Side-chain swaps in a minibinder against an addiction module antidote protein

The target was a bacterial addiction module antidote protein.

Target sequence: MSTEFTDYDTSEYLENEQDIIAYLNAIAEYDDPALMQAALGNVAKARGMTQIAKDAGVGRESLYKSLSKDGNPSFQTIAKVIHALGGRLTIQAA

Starting binder: MRVVRVPRKEGVPIAVFFEKDDGTVTVLVAEPGEPLRAFRAKSTRDSLEELAREFYRQNFGIDEIEILN

All structures and outcomes here were predicted by computer, and none was checked by experiment.

The first variant swapped V to Y at position 16, in the binder's second strand, where valine rested against target A26. The swap was predicted to reduce affinity. Tyrosine reached target A26, I27 and Y30, but binder R5 lost contact with target A26, so the ring may have crowded its neighbours. The starting binder remained the working design.

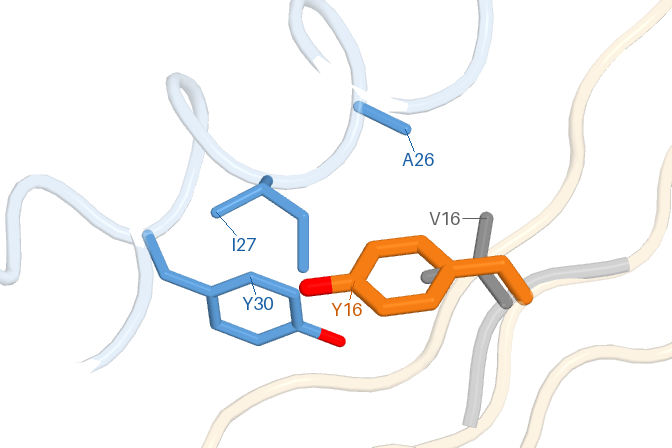
V to Y at position 16, with the old side chain gray, the new one orange, and target A26, I27 and Y30 blue. Throughout, dashed lines are the polar contacts of just the one model drawn; some don't hold up in repeat predictions, and the text doesn't count them.

Next came A to R at position 30, a loop site that grazed target I27 and L35. In the model, this seemed unfavorable to binding, and it was dropped. The binder could not be placed reliably, though a long, charged side chain plausibly suited those hydrophobic neighbours poorly.

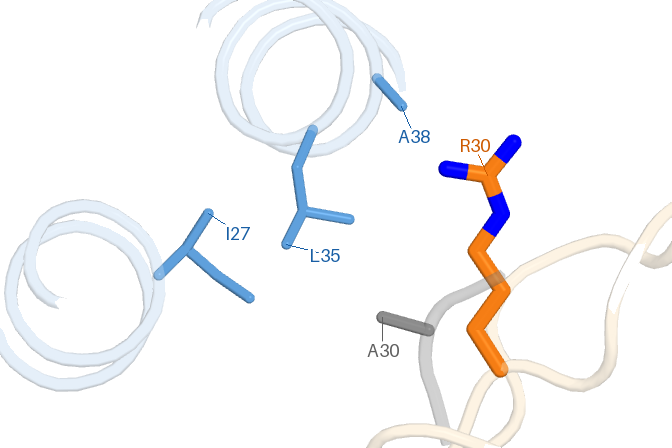
A to R at position 30, overlaid on the earlier pose beside target I27, L35 and A38.

K to Y at position 20, in the second strand, replaced a lysine that formed a salt bridge with target D19. Predicted binding improved, and the swap entered the working design. Tyrosine hydrogen-bonded to the same aspartate, while binder A15 gained a backbone hydrogen bond to target Y30 and binder F18 lost contact with target Y23. The benefit may have involved a small resettling of the interface.

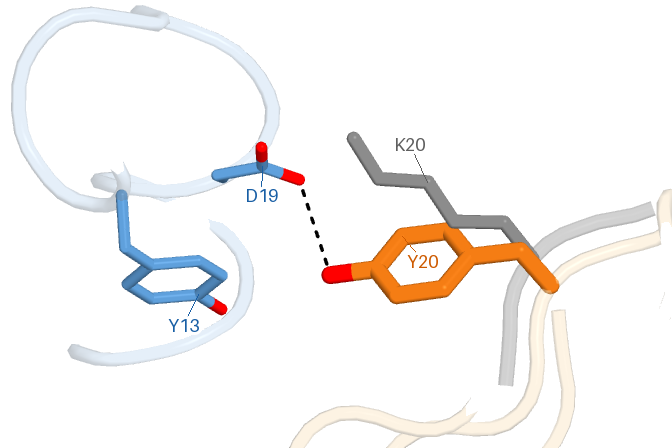
K to Y at position 20, with target Y13 and D19.

K to H at position 42 changed a fourth-strand residue that only brushed target T3. The computed binding outlook was neutral, so lysine stayed. Histidine made equally faint contact, probably too little to matter.

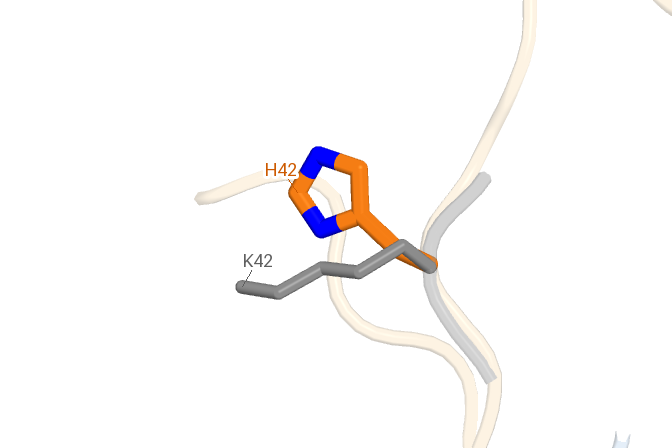
K to H at position 42, with no target residue close enough to draw.

The next variant paired V to T at position 3, in the first strand, with Y to K at position 20. The valine had grazed target A26, and the tyrosine had hydrogen-bonded to target D19. Modelled with the target, this was seemingly a weaker binder and was set aside. Threonine held no steady contact, while lysine restored the salt bridge. Despite new contacts elsewhere, undoing the earlier tyrosine gain was a likely cause, though the two swaps were not separated.

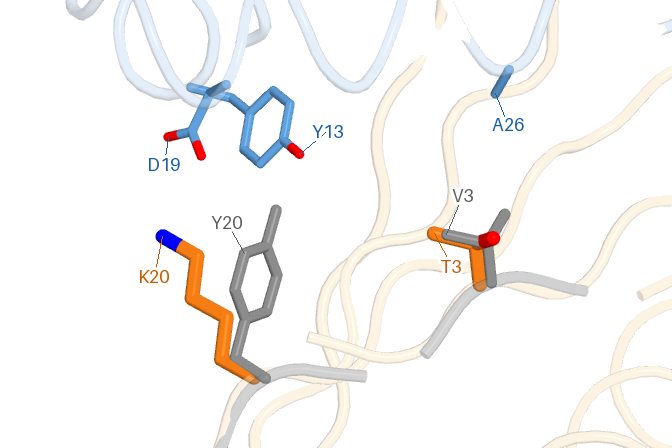
Y to K at position 20 and V to T at position 3, with target Y13, D19 and A26.

F to N at position 55 replaced a ring on the binder's helix that lay against target F5. This swap hurt predicted binding and was not kept. Asparagine still touched target F5, but a small polar amide was probably a poor substitute for packing between two hydrophobic rings.

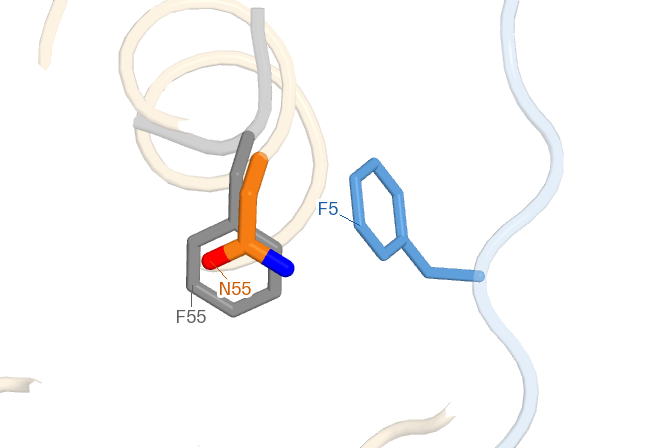
F to N at position 55, with target F5.

R to D at position 37, in the fourth strand, came together with F to V at position 55. The arginine had skimmed target T10, and the phenylalanine had met target F5. The pair was predicted to be strongly affinity-reducing and was discarded. No reliable pose emerged, so the charge reversal, the lost ring or both could have been responsible.

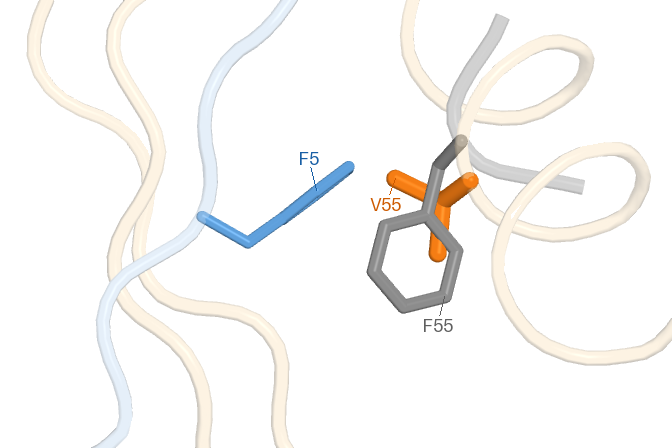
F to V at position 55, with target F5.

T to E at position 44 altered a loop residue in slight contact with target T3. Placed in the working design, it appeared unfavorable to modelled binding, so threonine stayed. Glutamate found no steady partner, and binder R8 gained contact with target Y30. These contacts did not explain the decline.

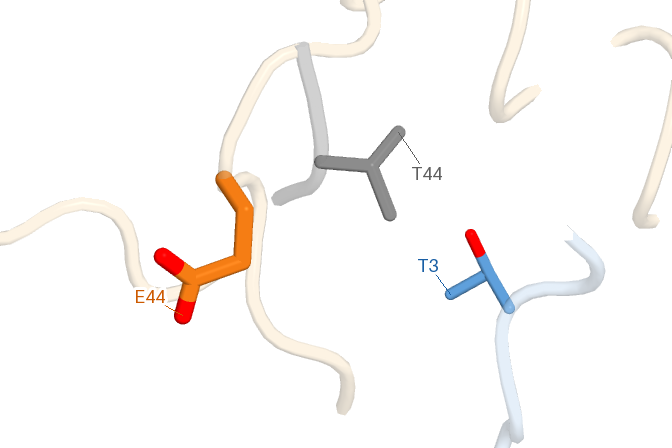
T to E at position 44, with target T3.

Two fourth-strand swaps followed, A to T at position 38 and K to E at position 42. The alanine had paired its backbone with target Y8 and touched target Y8 and T10, while the lysine had brushed target T3. Computed binding improved, and both swaps were carried forward. Threonine kept alanine's contacts, reached target Y13 and hydrogen-bonded to target T10, which also gained a backbone hydrogen bond from binder L36. Glutamate remained peripheral. Threonine's methyl and hydroxyl groups offered a plausible explanation, but neither swap was tested alone.

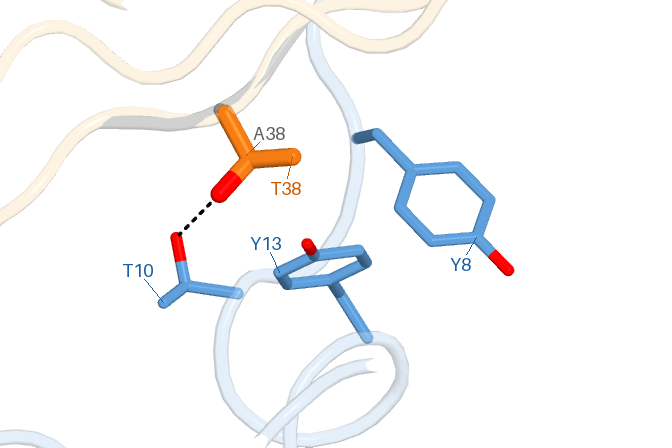
A to T at position 38, with target Y8, T10 and Y13.

T to F at position 26 changed a third-strand residue that sat against target Y13. The predicted binding outlook was positive, and this became the working design. Phenylalanine contacted both target Y8 and Y13, and binder Y20 gained a hydrogen bond to target Y13 and packing against target Y13 and D19. The ring probably completed an aromatic cluster spanning the two chains.

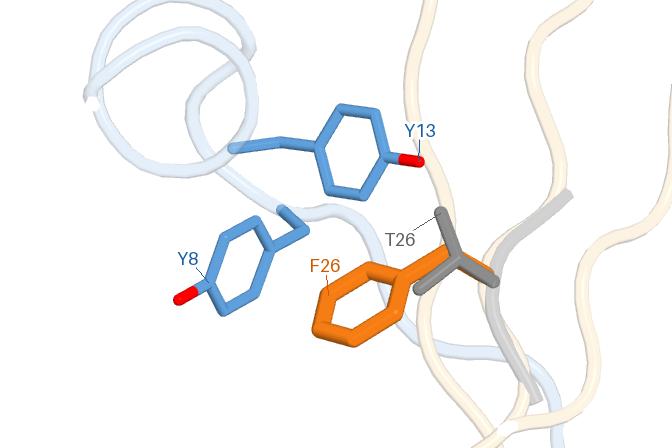
T to F at position 26, with target Y8 and Y13.

F to I at position 18, in the second strand, replaced a ring lying across target helix residues A22, Y23 and A26. In the modelled complex, the variant seemed no different as a binder and was not adopted. Isoleucine retained only target A22, suggesting that a smaller hydrophobic group could suffice here.

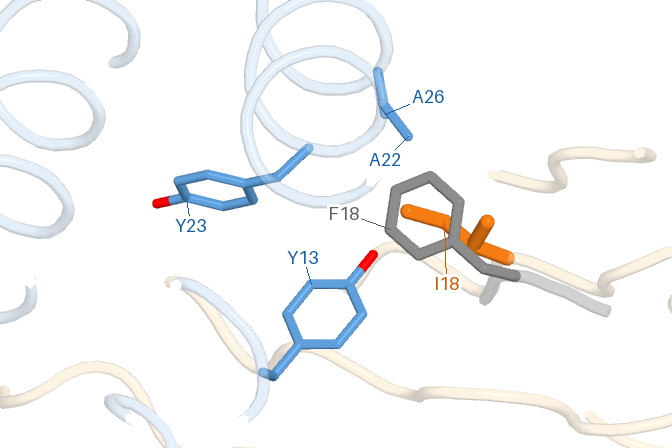
F to I at position 18, with target Y13, A22, Y23 and A26.

Another variant combined V to F at position 16 with F to N at position 39, in the fourth strand. The valine by then touched target A26 and Y30, and binder F39 lay against target T6 and D7. Together the swaps hurt predicted binding badly and were dropped. The new ring added target I27, and asparagine hydrogen-bonded to target D7 and the backbone of target T6. However, binder A15 lost its hydrogen bond to target Y30, and binder R37 lost a salt bridge it had acquired with target D7. Crowding at position 16, as suspected with tyrosine, and loss of the ring at 39 may both have contributed.

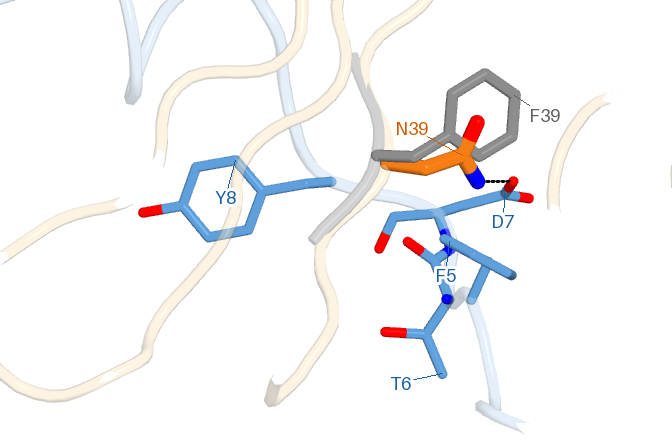
F to N at position 39, with target F5, T6, D7 and Y8.

R to Y at position 8 and I to Y at position 14 changed two loop residues. The arginine had formed a salt bridge with target D32, and the isoleucine had nestled against target Y30 and L35. The prediction marked this pair as sharply affinity-reducing, and neither swap was kept. The pose was too uncertain to read, leaving lost charge pairing and added bulk as possible causes.

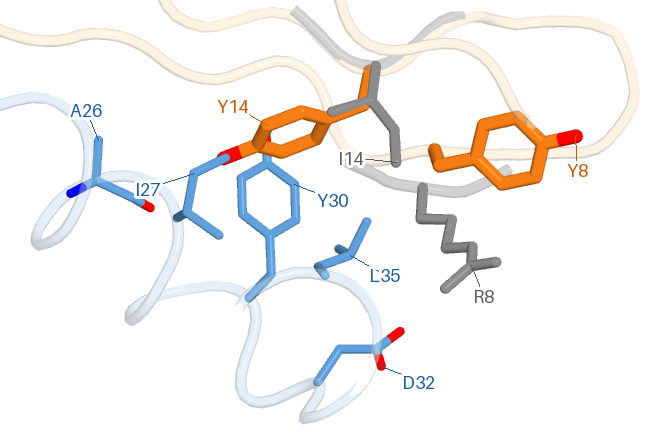
R to Y at position 8 and I to Y at position 14, overlaid on the earlier pose beside target A26, I27, Y30, D32 and L35.

F to I at position 26 replaced the ring touching target Y8 and Y13. The swap seemed unfavorable to computed binding, so phenylalanine stayed. Isoleucine reached both tyrosines, but binder T38 lost contact with target Y13. Like the original threonine, this branched side chain probably filled the space less well than a flat ring.

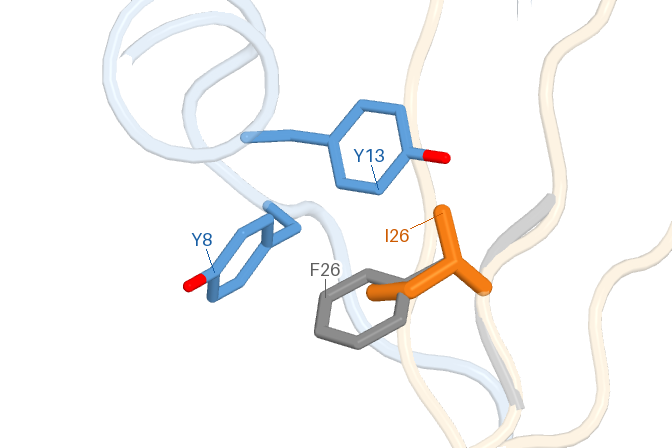
F to I at position 26, with target Y8 and Y13.

R to T at position 40 changed a fourth-strand residue that hydrogen-bonded through its backbone to target T6 and leaned on target Y8. Predicted binding remained comparable, and arginine was retained. Threonine preserved the backbone-to-backbone pairing and the packing, which suggested that arginine's length and charge were dispensable.

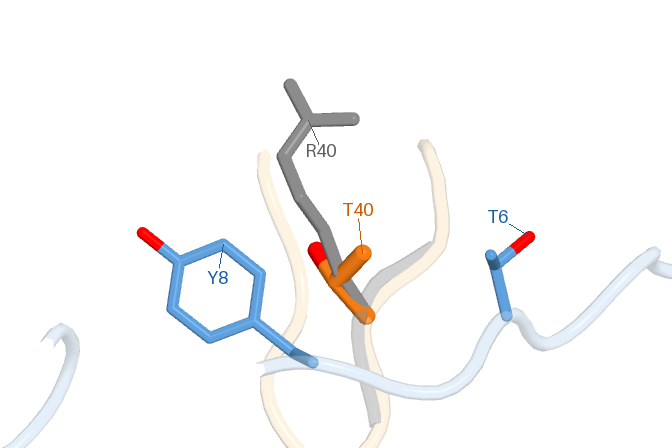
R to T at position 40, with target T6 and Y8.

R to K at position 5, in the first strand, replaced a side chain lying along target A26, E29 and Y30. The expected effect on binding was neutral, and the working design stood. Lysine kept those contacts and added a salt bridge with target E29, perhaps worth little because water competes for surface charges.

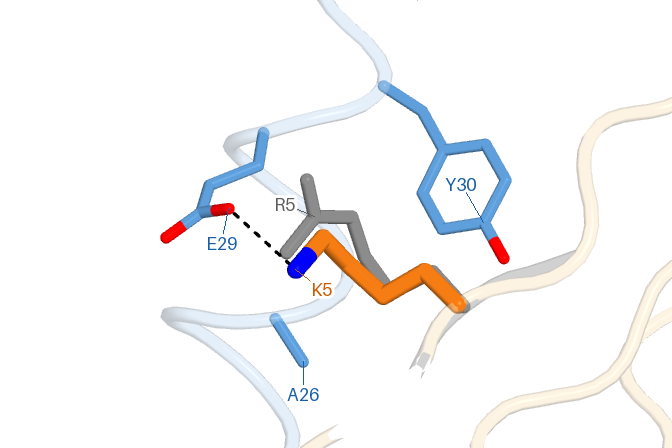
R to K at position 5, with target A26, E29 and Y30.

F to Y at position 18 added a hydroxyl to the ring that met target A22, Y23 and A26. As modelled, this variant was a far weaker binder and was discarded. Tyrosine touched the same residues, so the contacts gave no explanation. Since isoleucine had been tolerated, one possibility was the cost of burying a hydroxyl without a partner.

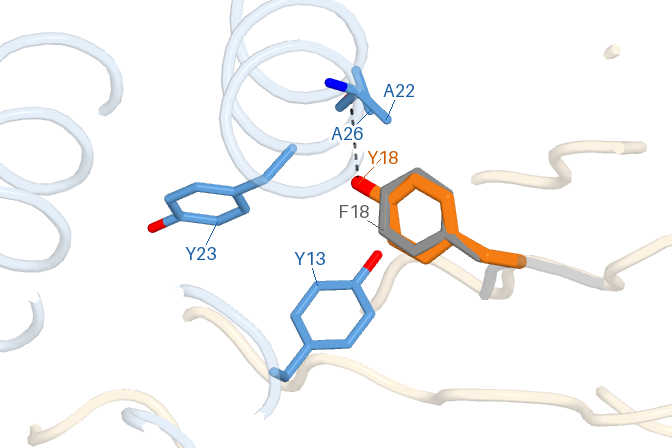
F to Y at position 18, with target Y13, A22, Y23 and A26.

T to S at position 38 was paired with L to Q at position 51, in the helix. The threonine had contacted target Y8, T10 and Y13, and the leucine had touched target T3. The pair greatly hurt predicted binding and was left out. Serine kept the hydrogen bonds but lost target Y13, while glutamine only grazed target T3 and F5. Reduced hydrophobic packing at either site could have accounted for the drop.

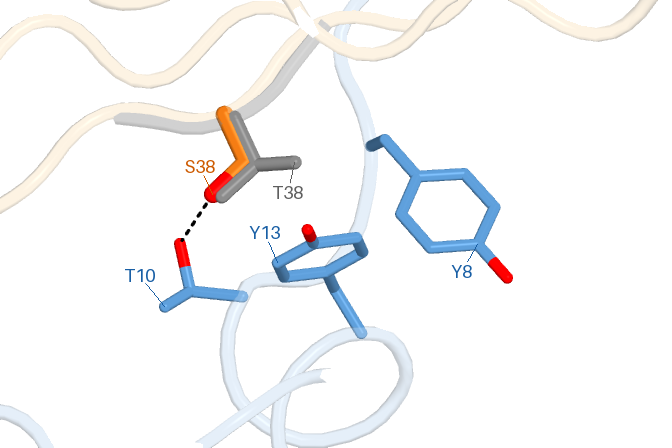
T to S at position 38, with target Y8, T10 and Y13.

L to V at position 51 shortened the side chain resting on target T3. The swap was predicted to be affinity-neutral and was not adopted. Valine met target F5 instead, apparently an even trade.

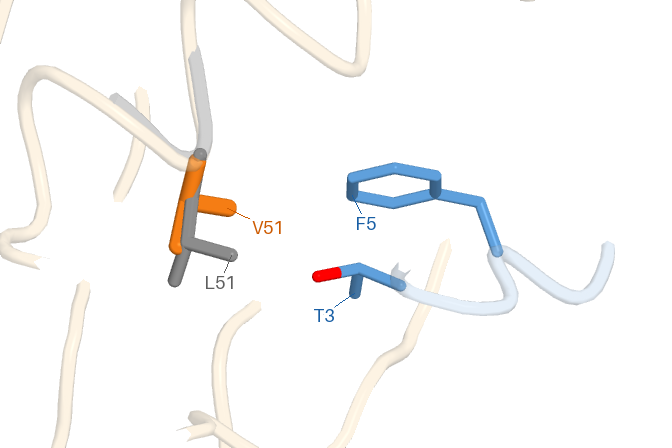
L to V at position 51, with target T3 and F5.

The best design overall carried K to Y at position 20, T to F at position 26, A to T at position 38 and K to E at position 42. It was predicted to bind far better than the start, with a confidently modelled interface.

Final binder: MRVVRVPRKEGVPIAVFFEYDDGTVFVLVAEPGEPLRTFRAESTRDSLEELAREFYRQNFGIDEIEILN

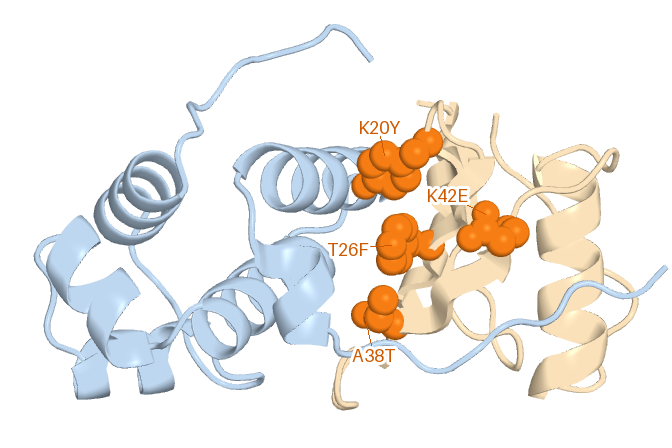
The final complex, with the target pale blue, the binder pale orange and the side chains that differ from the start as orange spheres.

The predictions favored a binder whose fourth strand paired with the backbone of target Y8 and T6 through positions 38 and 40, with either arginine or threonine at 40. Around target Y8, T10, Y13 and D19, they favored binder Y20 for hydrogen bonding, F26 for aromatic packing, and probably T38 for its mix of polar and hydrophobic contact. Binder F55 was the preferred partner for target F5. Against the target helix, binder position 16 did best with a compact valine, and position 18 with hydrophobic phenylalanine or isoleucine. Binder R8, I14, R37, F39 and a hydrophobic residue at 51 looked worth keeping, though the evidence against losing them came only from paired swaps.

The binder changes to avoid, by these predictions, were large rings at 16, tyrosine at 18, smaller branched residues at 26, arginine at 30, glutamate at 44 and loss of the ring at 55.